Side-chain swaps in an antibody Fv directed at a DNA methyltransferase

This site on a DNA methyltransferase poses a mixed chemical problem: an arginine-rich helix lies beside acidic side chains, small residues and exposed backbone, so a binder must accommodate both signs of charge while fitting an uneven surface. All structures and binding effects here are computed predictions, and experiments could show otherwise.

Target sequence: MDEIAVERVLRIVELVPAARVVAYGTVGAVADCSPRYVGRVMREFGSNVTWWRVVNAAGILPPEIFARARIHWEDEGTPHSHDRVERVAFVDVDELDELWRTHGIEPKCG

Starting Fv: VH: EVQLVQSGAEVKKPGSSVKVSCKASGYTFTKYPISWVRQAPGQGLEWMGEIDPKYDTTYYAQKFQGRVTITADESTSTAYMELSSLRSEDTAVYYCARLEVLNTVFEYWGQGTLVTVSS VL: NFMLTQPHSVSESPGKTVTISCTRSSGSIRYHFVQWYQQRPGSAPTTVIYRYSERPSGVPDRFSGSIDSSSNSASLTISGLKTEDEADYYCQSDDDIDYIYVFGGGTKLTVL

A model of the two together, with the target as the first chain:
Amino acid sequence: MDEIAVERVLRIVELVPAARVVAYGTVGAVADCSPRYVGRVMREFGSNVTWWRVVNAAGILPPEIFARARIHWEDEGTPHSHDRVERVAFVDVDELDELWRTHGIEPKCG
Amino acid sequence: EVQLVQSGAEVKKPGSSVKVSCKASGYTFTKYPISWVRQAPGQGLEWMGEIDPKYDTTYYAQKFQGRVTITADESTSTAYMELSSLRSEDTAVYYCARLEVLNTVFEYWGQGTLVTVSS
Amino acid sequence: NFMLTQPHSVSESPGKTVTISCTRSSGSIRYHFVQWYQQRPGSAPTTVIYRYSERPSGVPDRFSGSIDSSSNSASLTISGLKTEDEADYYCQSDDDIDYIYVFGGGTKLTVL
């Protein structure tokens, strides 16, 4: 994977506030990559960032990490049901883009 | 130099299964998912499913869930698609295609494999 | 799931310009890249546009792509039509719920 594209995704994810979540496609729109690419970045490199704040558009994470994610959601007060994060917790693209423009640092190749 | 070479045409009876192979060369096999797309005569392209050989994970279109099995053999750089309980409407050309994930584009396609289902 | 709707056929004379539409039924097109493929009879598809508007190396600049968020649609435009452009054209996009891919129904371009 391209180091710059990976770092951009991870930096954008780190801007998602506590008790909020973002869909893969929303991250992709700000990072200029596909939702599937965001999913691969999270799978390979997400353990060192706030991975529980990145979900699919239905508010769901893979079953194997769901129980761990729910602990984080409970700790942060993220609105959720038994099986998903609720719509009210979602950061939309305009809000995420503003966070990126205001606080983000574009990665550089050296 | 990227090539996807598929197995030859097949004639099958209703109720049987078919397994089509797709041998990849010219790149690192595990870097890219392989999708399967079919096209019935005179019809459009229909995505069936894919395998990501790096993680050995599969995704299937709902229409084919339970009838299609997609696998990969990393040691031979070959993907396989098996379709069971064949019907006449499964007569189609079956393509494998390599997915470039950043842009979600199918950049490279196999030559296609005609599967004919008739009694 | 979502659908991509294309006109069944379009036709135009050599040297003219044609536009093929691709309308997404649900979810905003601005979050899901659109690719366009050309398929000639008896051949596998080849990419002519990816990422809404990018041309792969070797594709003539008379092929262009765009989107219109208000109509939730993408367009393939082919200017300076040549008889060799006669083919079927498919748009393709994705979904971020189930990691699926969808092709449009296809458009037959006839160059008269």

Numbering runs sequentially along each chain. Binder residues carry the prefix VH or VL, and unprefixed residues belong to the target. Each variant is made from the baseline, the best design up to that point.

VL R30Q + R51H replaces a CDR-L1 arginine that grazes V93 and D94 and a CDR-L2 arginine that forms a salt bridge with D32. The pair seems to enhance predicted affinity and becomes the baseline. VL Q30 has no lasting contact, while VL H51 rests against D32 and hydrogen-bonds to it. Neither swap can be credited alone.

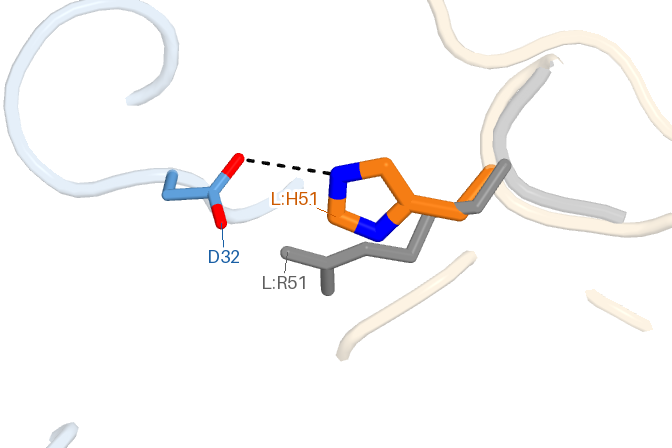
VL R51H beside D32, with the old side chain gray, the new one orange and target residues blue. These views use one predicted model apiece and draw its polar contacts as dashes; the discussion ignores those that don't recur across predictions.

VH V101P + VL F33Y alters a CDR-H3 valine, which contacts R36 and Y37 and hydrogen-bonds to S34 through its backbone, and a CDR-L1 phenylalanine lying against C33 and S34. The combination is predicted to be highly detrimental to binding and is dropped. No reliable bound arrangement emerges. Proline may distort the loop, or the added hydroxyl may lack room.

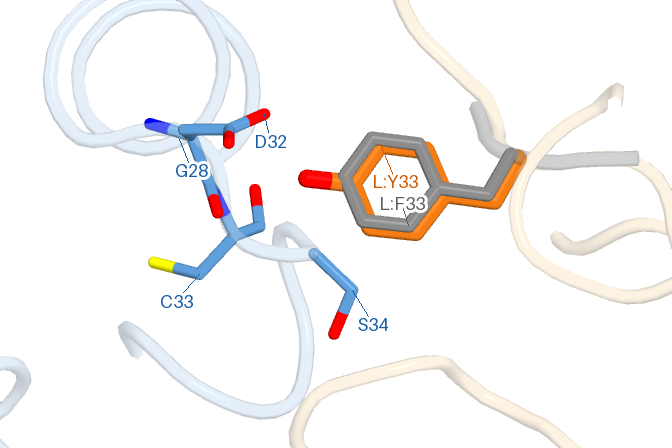
VL F33Y with target residues G28, D32, C33 and S34.

VH E50Y + T104I changes the CDR-H2 glutamate paired with R36 and the CDR-H3 threonine that touches S34. The expected effect on affinity is severely detrimental, so the baseline stands. The Fv can no longer be placed with confidence. Losing a countercharge for R36 and adding bulk near S34 are both plausible causes.

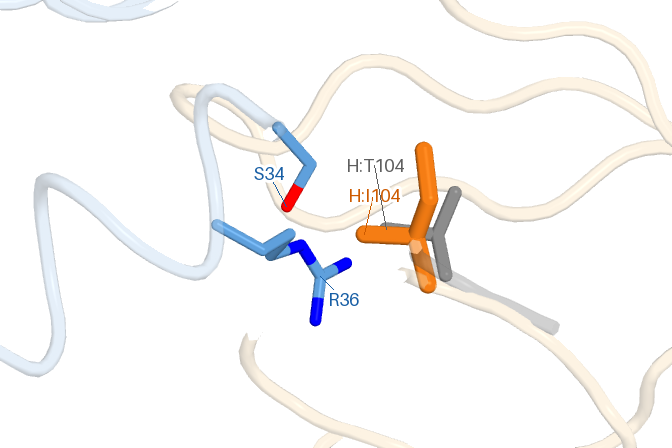
VH T104I near S34 and R36, with the variant superimposed on the earlier pose.

The VL F33V variant changes only the ring that covers C33 and S34. It is modelled as much the weaker binder and is set aside. Its docking is uncertain, perhaps because a short, branched side chain cannot supply the flat surface of phenylalanine.

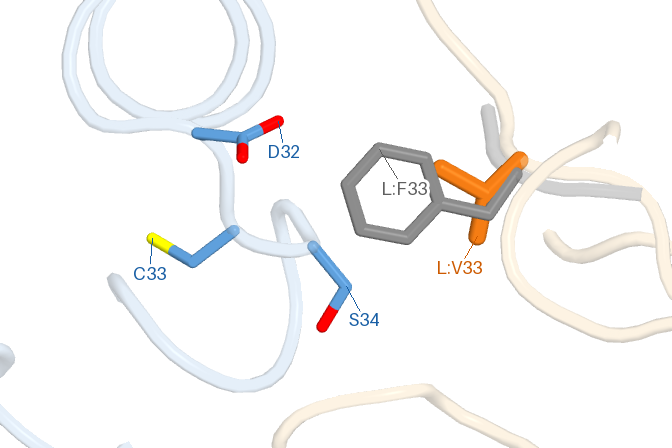
VL F33V near D32, C33 and S34, overlaid on the earlier pose.

VH T104H puts an imidazole in place of the threonine touching S34. Judged against the baseline, it confers greatly diminished predicted binding and is not kept. No dependable pose is found. Both replacements tried here are larger than threonine, which suggests limited space.

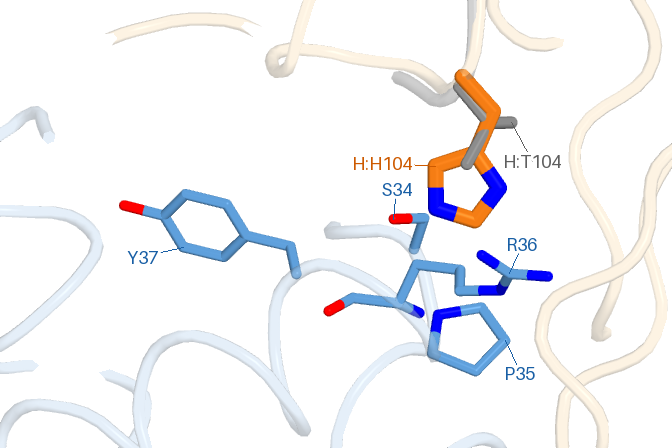
VH T104H with S34, P35, R36 and Y37, overlaid on the earlier pose.

VL D96N neutralizes a CDR-L3 aspartate that hydrogen-bonds to the G25 backbone and contacts P35. The swap seems to diminish computed affinity, and aspartate stays. Asparagine keeps the P35 contact but loses the hydrogen bond, probably because an amide is a poorer acceptor for backbone NH than a carboxylate.

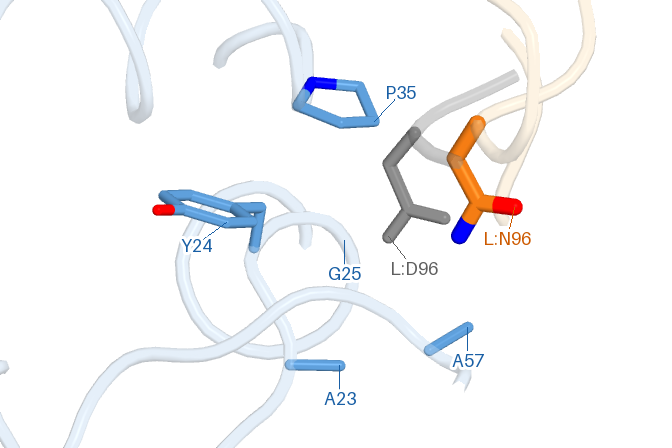
VL D96N among A23, Y24, G25, P35 and A57.

VH K31E + VL D96V reverses a CDR-H1 charge at the fringe of R40 and replaces the same aspartate at G25 and P35. Relative to the baseline, the pair is predicted to be detrimental to binding and is discarded. VH E31 remains marginal, VL V96 makes no steady contact, and VL Y31 loses touch with T26. The missing bond to G25 is again a likely contributor.

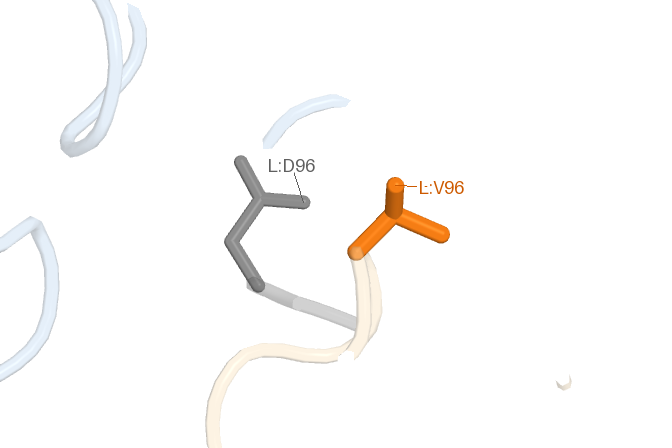
VL D96V, with the old binder superimposed on the new pose.

VL F33S puts a small polar residue where the ring meets C33 and S34. Its computed effect on affinity is strongly detrimental, and phenylalanine is retained. The complex has no well-defined arrangement. As with valine, loss of the ring's packing is the probable cause.

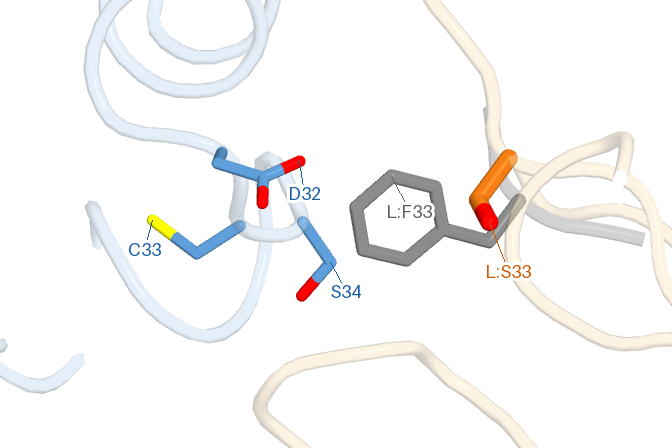
VL F33S beside D32, C33 and S34.

The VL Y31T variant shrinks a CDR-L1 tyrosine that spans G25, T26, A29 and V93. It is predicted to be by far the stronger binder and becomes the baseline. Threonine touches only G25, while VL D94 in CDR-L3 now meets P35. The contacts alone do not explain so large a gain, though removing the ring may let the light chain seat more comfortably.

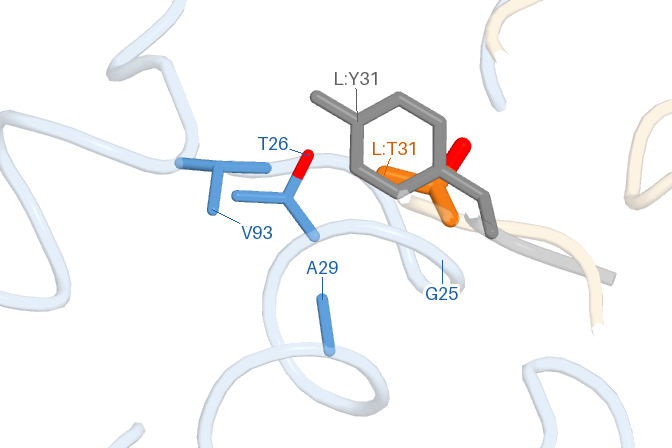
VL Y31T with G25, T26, A29 and V93.

VL D96I + Y101F removes the CDR-L3 groups that hydrogen-bond to the G25 backbone and to R36, respectively. Against the baseline, it confers sharply diminished modelled binding and is rejected. Isoleucine merely touches P35, and phenylalanine R36. VL Y99 gains a backbone hydrogen bond to R36, but VH D52 loses its salt bridge to that arginine, and packing lapses between VH Y55 and E44 and between VH T104 and S34. The polar groups may therefore help orient the whole Fv.

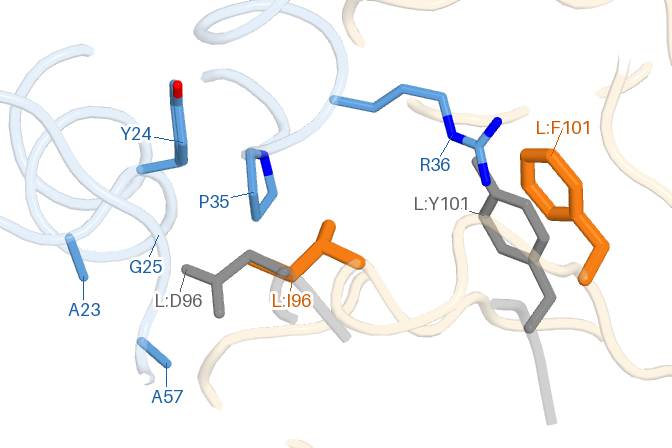
VL D96I + Y101F with Y24, G25, P35, R36 and A57.

VL H51R returns arginine to the position where histidine contacts and hydrogen-bonds to D32. It seems to leave predicted affinity intact, and the baseline keeps histidine. The salt bridge re-forms, so either way of engaging D32 appears adequate.

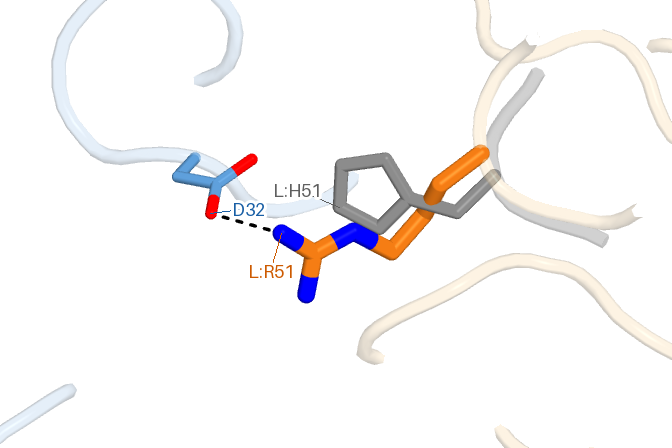
VL H51R beside D32.

VL Q30R restores the other original arginine, replacing a glutamine that now brushes A29. The swap is expected to be beneficial for binding and is carried forward. Arginine lies against V93 and forms a salt bridge with target D94, while VL D96 gains contact with Y24. This arginine scarcely reached those partners at the start, so the smaller neighbor at VL 31 may have opened the way.

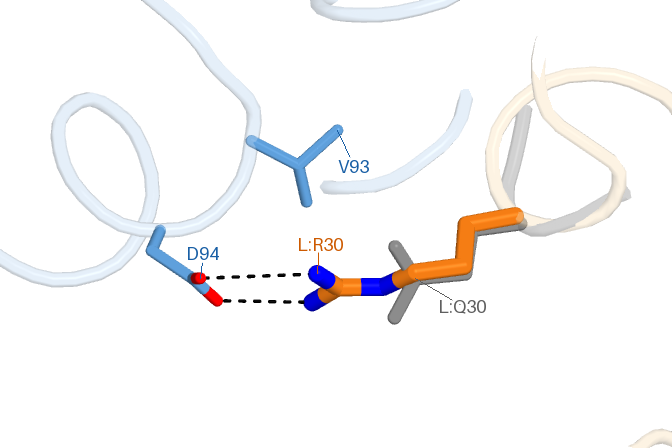
VL Q30R with target residues V93 and D94.

VH E50K reverses the charge of the glutamate paired with R36. The predicted effect on affinity is heavily detrimental, and glutamate stays. No credible complex is obtained. Lysine probably repels R36, and it shares with the earlier tyrosine an inability to form the salt bridge.

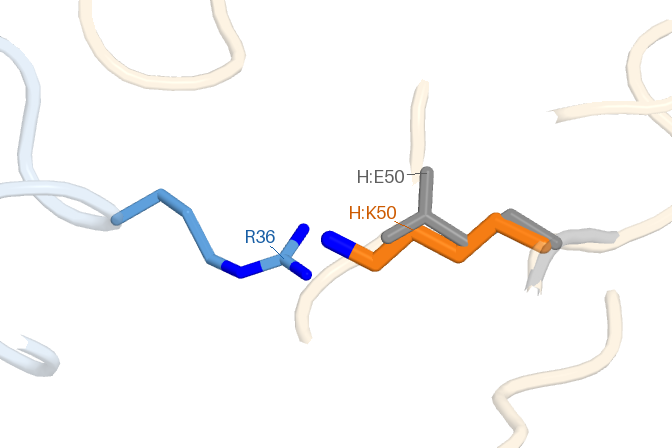
VH E50K near R36, overlaid on the earlier pose.

The VH L102R + VL T31Y variant changes a CDR-H3 leucine, which contacts C33 and Y37 and pairs backbone to backbone with S34, along with the threonine at G25. It is computed to be much the weaker binder and is dropped. Arginine preserves the leucine's contacts and bridges to D2, but also reaches A5 and approaches the like-charged R8. Tyrosine returns to A29 and V93, VL R30 loses V93, and VH T104 loses S34, while VH K54 leaves R40 to pair with E44. Undoing the favorable threonine swap could explain much of the loss, leaving the role of VH R102 unresolved.

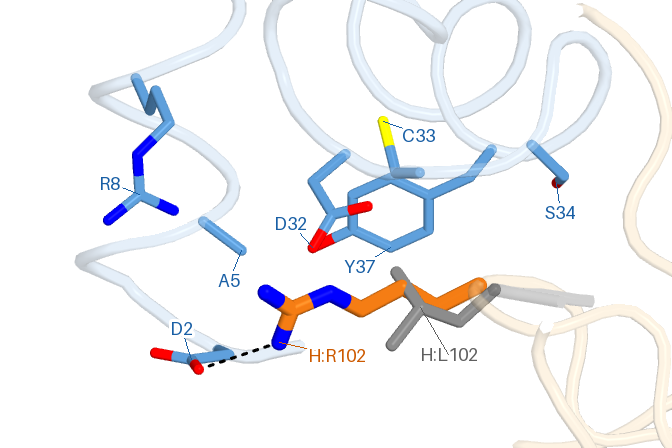
VH L102R with D2, A5, R8, C33, S34 and Y37.

VH Y55E + N103Y replaces a CDR-H2 tyrosine that lies along R40, R43 and E44, hydrogen-bonding to the last, and a CDR-H3 asparagine that skims S34. Judged against the baseline, it confers no appreciable change in predicted binding and is not adopted. Glutamate forms a salt bridge with R43, and the new tyrosine only grazes D32 and S34. Elsewhere, VL D96 gains a bond to the A57 backbone, VH K54 is no longer near R40, and VL H51 packs less against D32. Gains and losses may cancel.

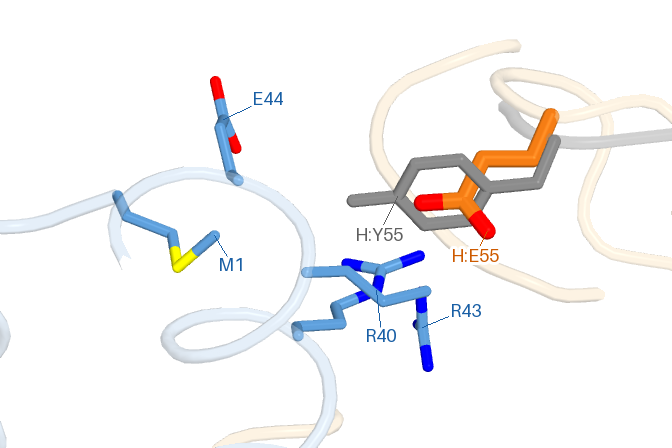
VH Y55E with M1, R40, R43 and E44.

VH Y59L exchanges a CDR-H2 tyrosine that hardly reaches R36. It seems to leave modelled affinity about the same, and the baseline is unchanged. Leucine is equally peripheral, which probably explains the tolerance, although VL D96 loses its contact with Y24.

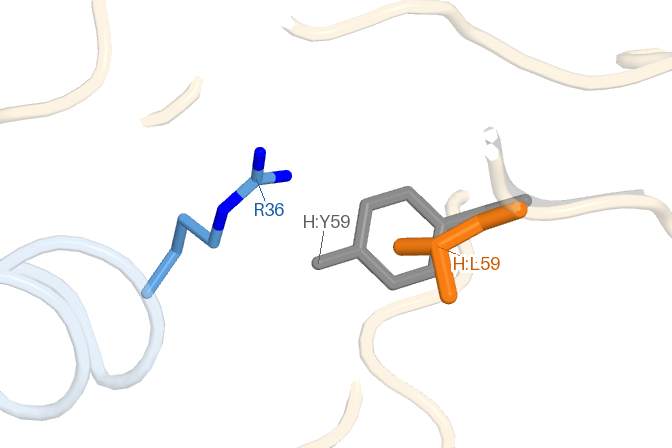
VH Y59L near R36.

VL H32M + Y99S alters a CDR-L1 histidine at the edge of P35 and a CDR-L3 tyrosine that rests on R36. The pair is predicted to be detrimental to binding and is not retained. Methionine stays marginal and serine makes no stable contact, although VH K54 now bridges to E44 and VL D96 touches A57. Lost packing around R36 is the likelier cause, but the swaps are not tested separately.

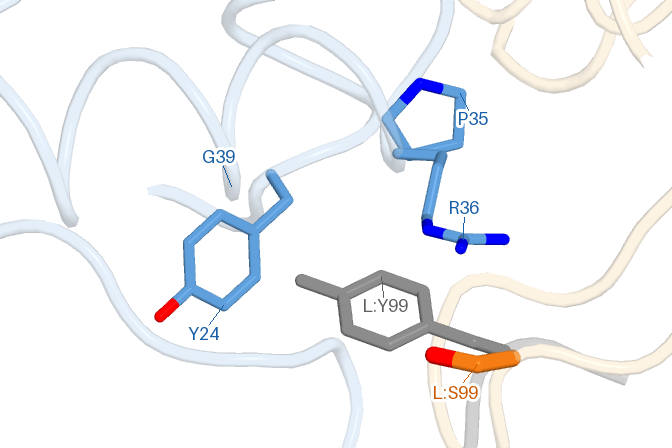
VL Y99S with Y24, P35, R36 and G39.

The best design overall differs from the start by VL Y31T + R51H, with VL R30 restored. It is predicted to bind far better than the starting Fv, through a confidently modelled interface.

Final Fv: VH: EVQLVQSGAEVKKPGSSVKVSCKASGYTFTKYPISWVRQAPGQGLEWMGEIDPKYDTTYYAQKFQGRVTITADESTSTAYMELSSLRSEDTAVYYCARLEVLNTVFEYWGQGTLVTVSS VL: NFMLTQPHSVSESPGKTVTISCTRSSGSIRTHFVQWYQQRPGSAPTTVIYHYSERPSGVPDRFSGSIDSSSNSASLTISGLKTEDEADYYCQSDDDIDYIYVFGGGTKLTVL

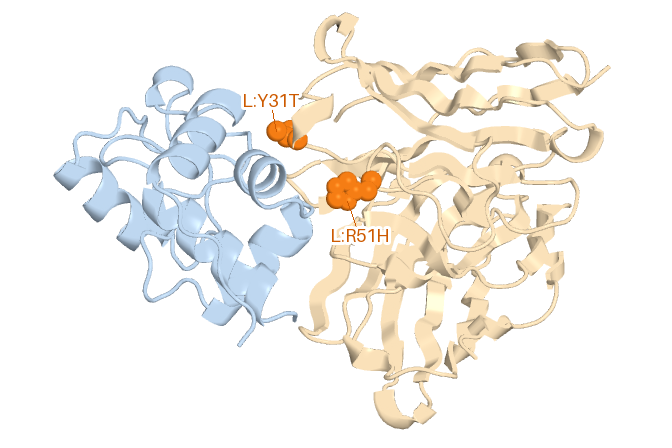
The whole final complex, with the target pale blue, the binder pale orange and the side chains of VL Y31T + R51H as orange spheres.

The predictions favor a binder centered on the target stretch from C33 to Y37. R36 is met by acids at VH 50 and 52, a ring at VL 99 and a tyrosine hydroxyl at VL 101, although only VH 50 is tested alone. Around C33, S34 and Y37, the favored arrangement is phenylalanine at VL 33 and a compact threonine at VH 104, with VH V101 and VH L102 supplying nonpolar packing and backbone hydrogen bonds. On the flank, the models prefer aspartate at VL 96 for the G25 backbone, threonine at VL 31 and, alongside that threonine, arginine at VL 30 for target D94.

There appears to be latitude at VL 51, which accepts histidine or arginine, at VH 59, and at VH 55 and 103 when changed together. The predictions disfavor a positive charge at VH 50, smaller residues at VL 33, neutral replacements at VL 96, and added bulk at VH 104 or VL 31, even where the larger side chain touches more of the target.